Researcher: The target is a SAP domain-containing protein from a Euryarchaeota archaeon: MSLASLLETHVKKDDLLKVNKGLGIQARGTKAELTKALLAVTDSSPTRTLTLFNKEVLQQICRKIGSSPTGTKEQLIKRIYSKELRPRK
The starting nanobody, numbered sequentially, is: QVQLVESGGGLVQPGGSLRLSCAASGSIFSNYPHGWYRQAPGKQRELVAHINSEGYTIYADSVKGRFTISRDNAKNTVYLQMNSLKPEDTAVYYCNERRFKDTYDDDALGGVKDSWGQGTQVTVSS

Modeller: All structures and changes in binding here are predictions, not measurements.

Researcher: The binder's F100, in CDR3, rests against target T42, D43, R48, T49 and L52. Is binding diminished in the F100L variant?

Modeller: No, predicted binding is enhanced, making this the incumbent. Leucine keeps those neighbours, and binder A108 gains a backbone hydrogen bond to target K73, though binder D102 loses its salt bridge to target R48. A smaller hydrophobic side chain may let the loop settle better.

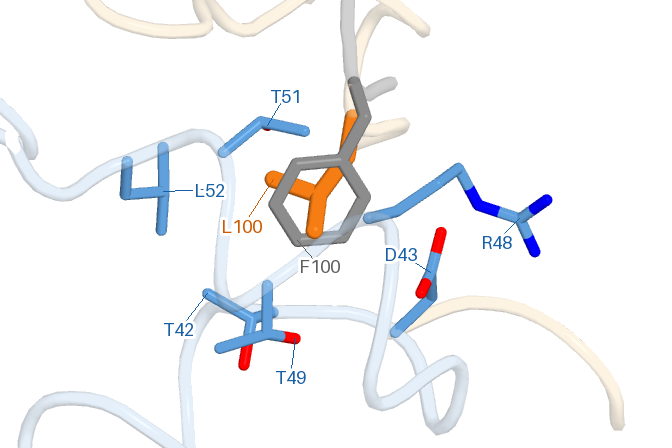
F100L beside target T42, R48 and L52, with the old side chain gray, the new orange and target residues blue. Here and below, any dashes link polar atoms that lie close in one sampled model; the text counts only contacts that most of the models share.

Researcher: CDR3's L109 contacts target F53 and N54. How should L109R rank against the incumbent?

Modeller: About level in predicted binding, so leucine stays. Arginine only grazes target T51, N54 and K73; the contacts don't explain why losing F53 costs so little.

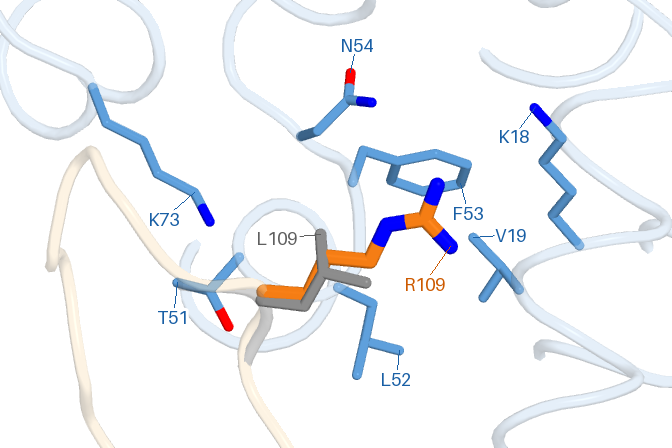
L109R with target T51, F53, N54 and K73.

Researcher: L100Y changes the leucine among target T42, R48, T49 and L52, while T103Y changes a CDR3 residue brushing target T51. Keep, cut or indifferent?

Modeller: Cut; predicted binding worsens sharply. Y100 loses T49, Y103 finds no stable partner, and CDR2 loses contacts with target L39 and A40. The added bulk may displace the binder, but either tyrosine could be responsible.

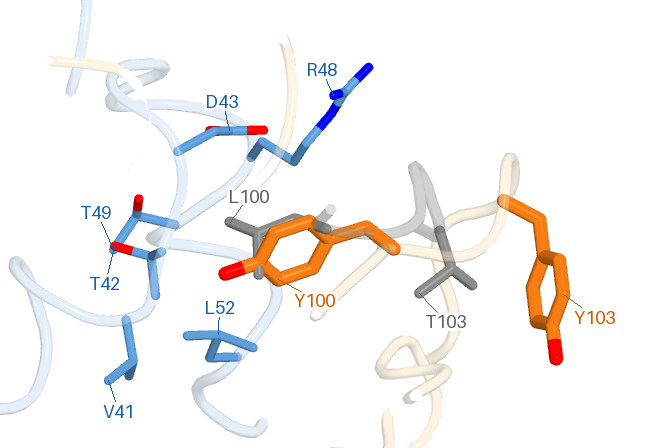
L100Y and T103Y with target T42, R48, T49 and L52.

Researcher: I58V shortens a CDR2 residue against target A37 and A40, and T103V replaces that threonine near T51. Would this variant be preferred over the incumbent?

Modeller: Yes, it is predicted to bind better, and both mutations carry forward. The valines keep the same contacts, and binder D102 regains its salt bridge to target R48. Subtle repacking is plausible, though neither mutation can be credited alone.

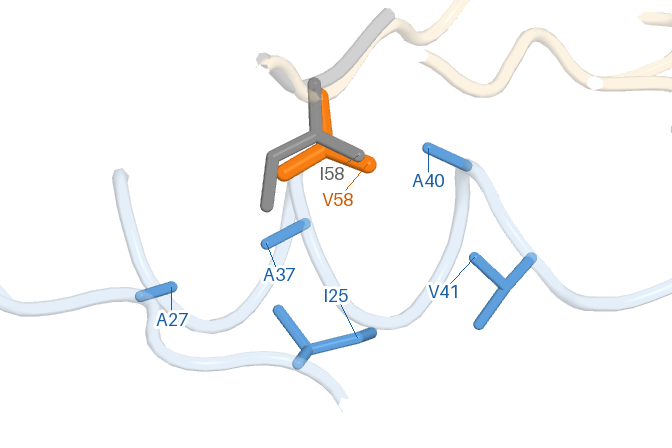
I58V with target I25, A37 and A40.

Researcher: CDR2's N52 touches target L39 and A40, hydrogen bonding to the L39 backbone. V103 skims target T51, and L109 meets target F53 and N54. Is combining N52Y, V103T and L109W likely to be harmful?

Modeller: Yes, predicted binding falls steeply, so it is dropped. The binder cannot be placed reliably, leaving the new contacts unknown. Losing asparagine's hydrogen bond or accommodating two large rings could be the problem.

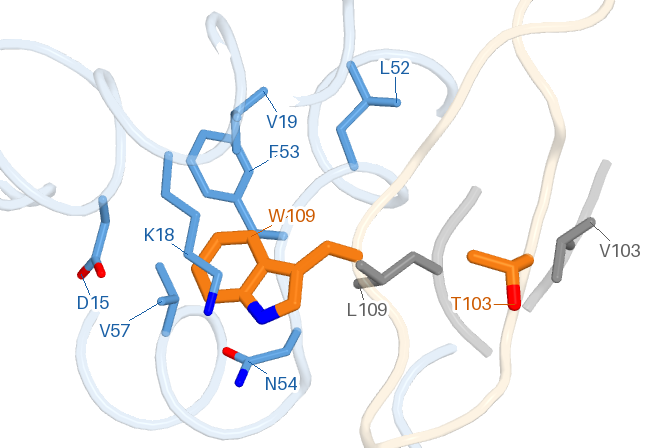
L109W and V103T with target K18, V19, F53 and N54.

Researcher: V58 lies against target A37 and A40. In CDR3, D102 pairs with target R48, while Y104 contacts target T51, E74 and I77 and hydrogen bonds to T47. Is binding diminished with V58N, D102V and Y104F?

Modeller: Yes, predicted binding is diminished, and the incumbent stands. N58 loses A40, V102 touches R48 without a salt bridge, and F104 keeps the ring contacts but lacks the hydroxyl for T47. Any of these losses might matter.

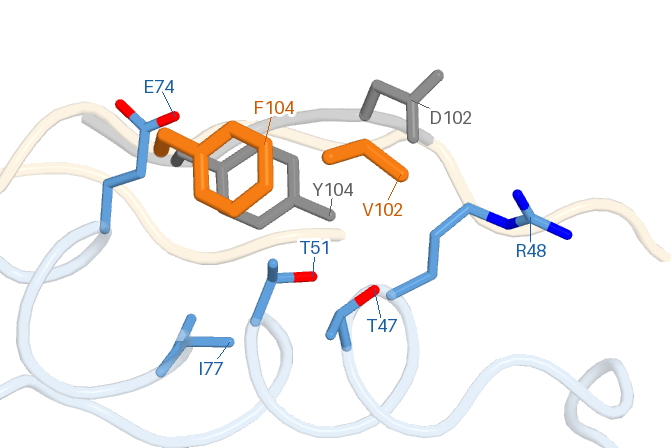
Y104F and D102V with target T47, R48, T51, E74 and I77.

Researcher: How should V58K alone rank, replacing the valine against target A37 and A40?

Modeller: Below the incumbent in predicted binding. Lysine keeps A37, reaches target I25 and hydrogen bonds to the target's Q26 backbone, but leaves A40. This alanine patch probably suits a compact nonpolar partner better than a long charged one.

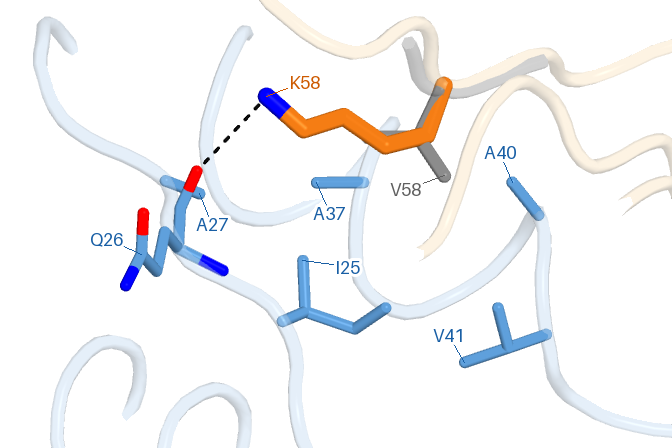
V58K with target I25, Q26, A37 and A40.

Researcher: CDR1's N31 grazes target D43 and S44, D102 pairs with target R48, and L109 touches target F53 and N54. What is your call on N31I, D102P and L109F together?

Modeller: Keep; predicted binding improves, giving a new incumbent. F109 adds target K18, V19 and L52 to its contacts. P102 rests against target R48 and T51, while I31 only brushes D43. Binder V103 and D106 gain backbone hydrogen bonds to target K73 and K55 respectively. The ring may fill a hydrophobic patch while proline steadies the loop, but their contributions aren't separated.

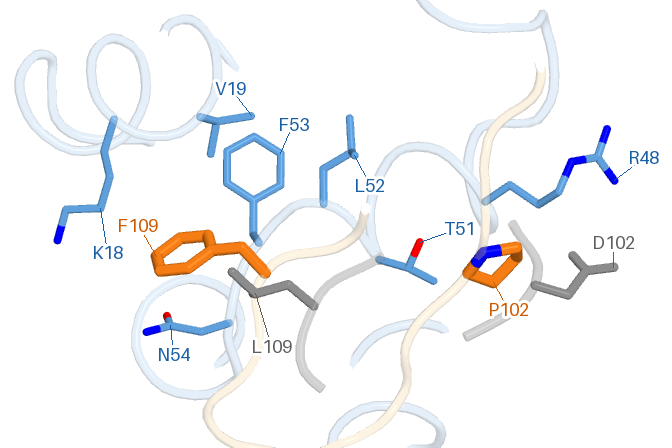
L109F and D102P with target V19, R48, T51, L52 and F53.

Researcher: V58 meets target A37 and A40, L100 sits by target T42 and L52, and V103's backbone bonds to target K73. Would a variant with V58N, L100F and V103F be preferred?

Modeller: No, the incumbent is predicted to bind far better. No trustworthy arrangement emerges, so the contacts offer no explanation. Restoring F100 undoes an earlier gain and may contribute.

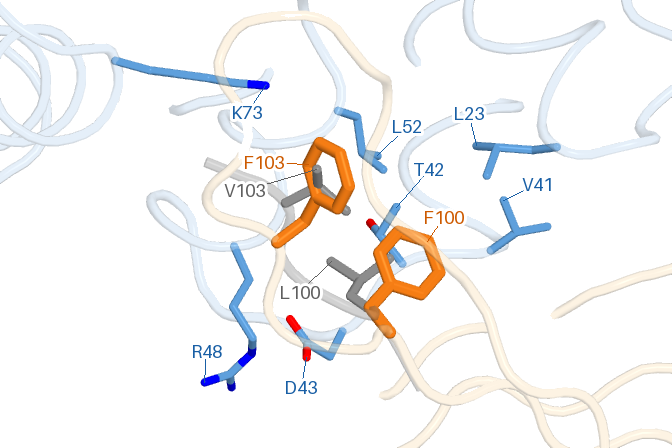
L100F and V103F with target T42, R48, L52 and K73.

Researcher: CDR2's Y56 covers target K36, L39 and A40, and P102 meets target R48 and T51. CDR3's D106 forms a salt bridge with target K55 and hydrogen bonds to the K55 and K73 backbones. Are Y56K, P102R and D106N together likely to be harmful?

Modeller: Yes, the predicted loss is large, and none is kept. K56 retains only A40, R102 brings a positive charge close to target R48, and N106 has no lasting contact. All three shift the binder toward positive charge, which probably suits these lysine- and arginine-bearing patches poorly.

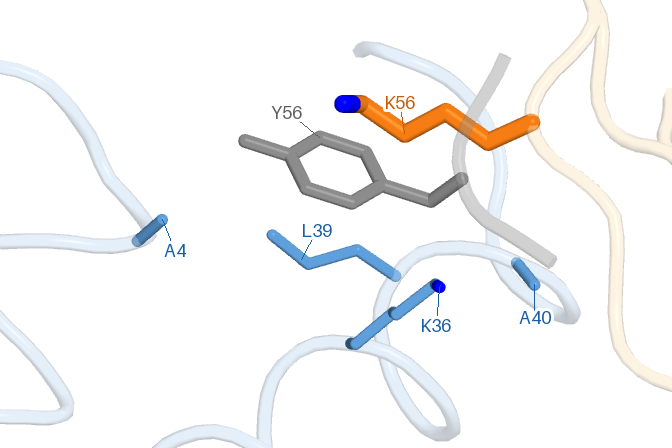
Y56K with target K36, L39 and A40.

Researcher: CDR3's D107 makes glancing contact with target N54. Is binding diminished by D107N?

Modeller: No, predicted binding is essentially unchanged, so aspartate stays. Asparagine grazes N54 too, suggesting that this charge contributes little.

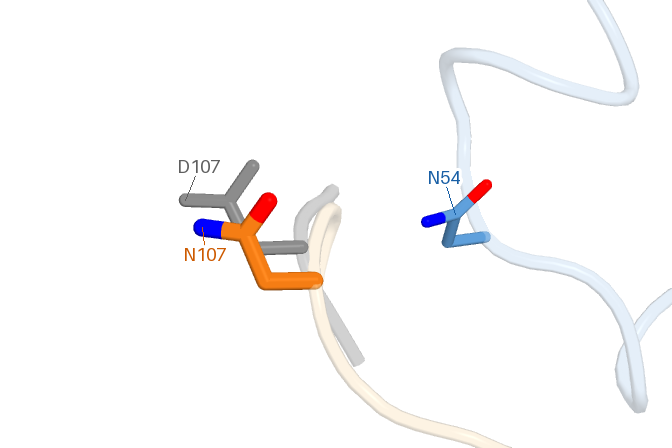
D107N beside target N54.

Researcher: K113, in CDR3, has no consistent target contact. How should K113Y rank?

Modeller: Level with the incumbent in the predictions, and it isn't adopted. Tyrosine finds no partner either, so the position probably lies outside the interface.

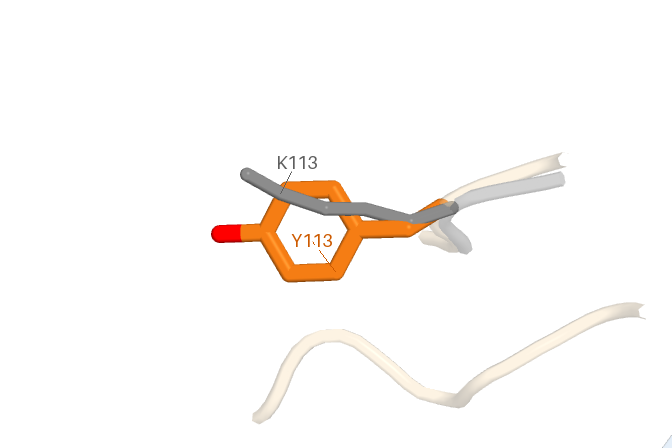
K113Y, with no target residue close enough to draw.

Researcher: Y56S replaces the ring over target K36, L39 and A40, while A108S changes a CDR3 residue whose backbone bonds to target K73. Keep, cut or indifferent?

Modeller: Cut; predicted binding worsens. S108 preserves its bond, but S56 merely brushes A40. Binder N52 also stops resting against target L39, and binder D106 loses its K73 bond. The missing ring is the likelier cause, though it isn't isolated.

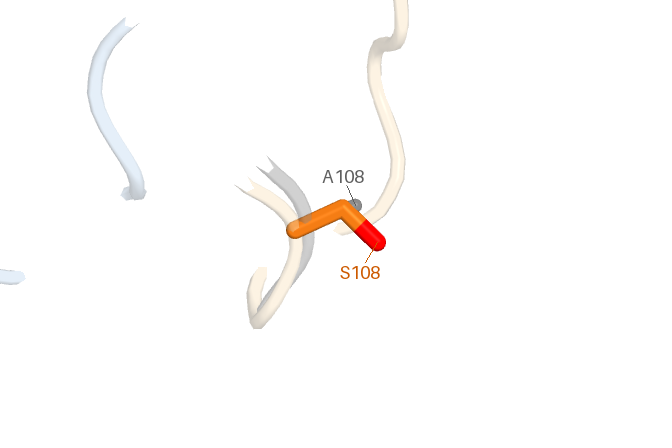
A108S, with no target residue close enough to draw.

Researcher: CDR3's D105 only skims target K73. Would D105I be preferred over the incumbent?

Modeller: No, neither is predicted to bind better, so D105 remains. Isoleucine makes the same faint contact, suggesting that the negative charge is dispensable.

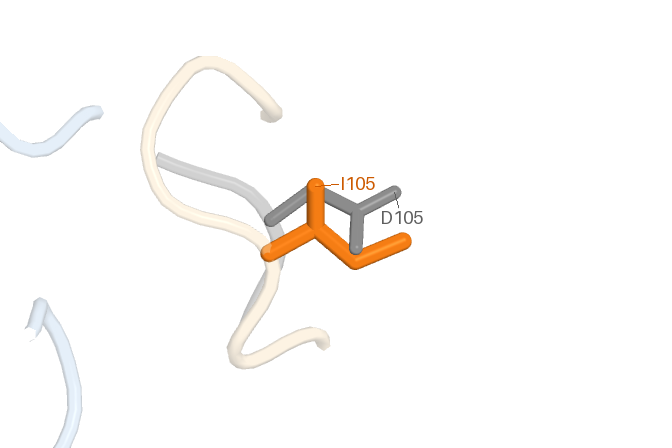
D105I, with no target residue near enough to show.

Researcher: CDR2's S53 brushes target S44, P102 touches target R48 and T51, and Y104 lies against target T51, E74 and I77. Is combining S53V, P102I and Y104W likely to be harmful?

Modeller: No, it is predicted to be neutral, and the incumbent stays. V53 and W104 keep the same neighbours, while I102 loses T51. A backbone hydrogen bond to target K73 shifts from binder V103 to D105. Gains and losses may roughly cancel.

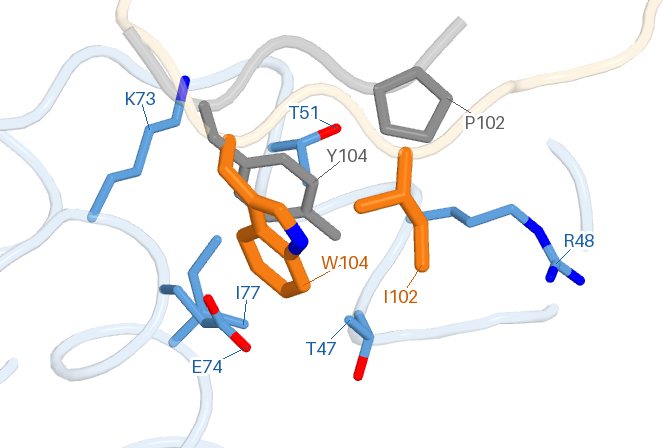
Y104W and P102I with target R48, T51, E74 and I77.

Researcher: Returning to D105 and its light touch on target K73, is binding diminished by D105W?

Modeller: Yes, predicted binding is diminished, so it is rejected. Tryptophan gains no stable contact, binder P102 loses target R48 and T51, and binder V103 loses its K73 bond. Since isoleucine is tolerated, the ring's bulk probably disturbs the loop.

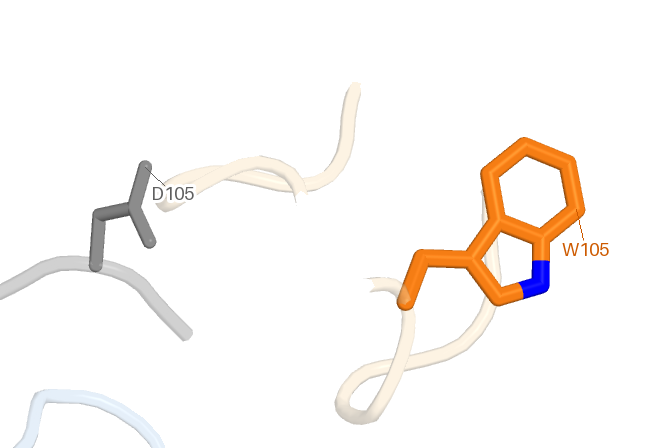
D105W with the old binder overlaid on the new pose and no target residue close enough to draw.

Researcher: Which design is best overall?

Modeller: The one carrying N31I, I58V, F100L, D102P, T103V and L109F. It is predicted to bind far better than the start, with a confidently modelled interface: QVQLVESGGGLVQPGGSLRLSCAASGSIFSIYPHGWYRQAPGKQRELVAHINSEGYTVYADSVKGRFTISRDNAKNTVYLQMNSLKPEDTAVYYCNERRLKPVYDDDAFGGVKDSWGQGTQVTVSS

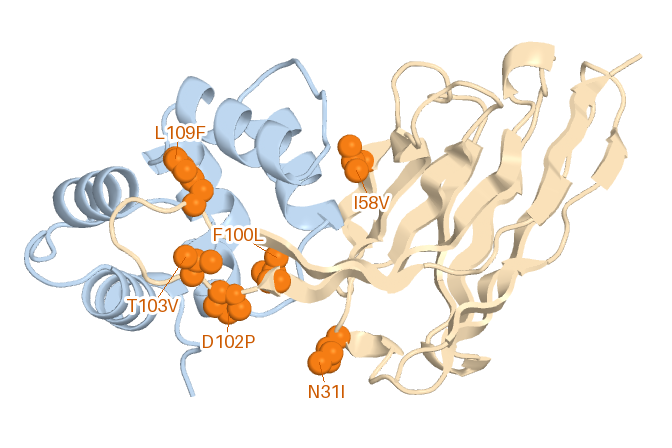
The final complex, with the target pale blue, the binder pale orange and side chains differing from the start as orange spheres.

Researcher: What does this target want from a binder?

Modeller: The predictions favor fitted hydrophobic contacts supported by backbone hydrogen bonds. In CDR3, that means leucine rather than an aromatic at 100, between target T42 and L52, and an aromatic at 104 against target T51, E74 and I77. The best design also has P102 against target R48, D106 pairing with target K55, and F109 against target V19, L52 and F53.

In CDR2, they favor N52 bonding to the target's L39 backbone, Y56 covering target K36 to A40, and a compact nonpolar residue at 58. Apart from leucine at 100 and the rejection of lysine at 58, these preferences rest largely on combined mutations. Binder P33, H50 and R98 also contact the target around V41, but are never varied.

The predictions argue against positive charge near target R48, lysine or serine at binder position 56, and large rings at 103 or 105. The substitutions tried at 107 and 113 make little predicted difference.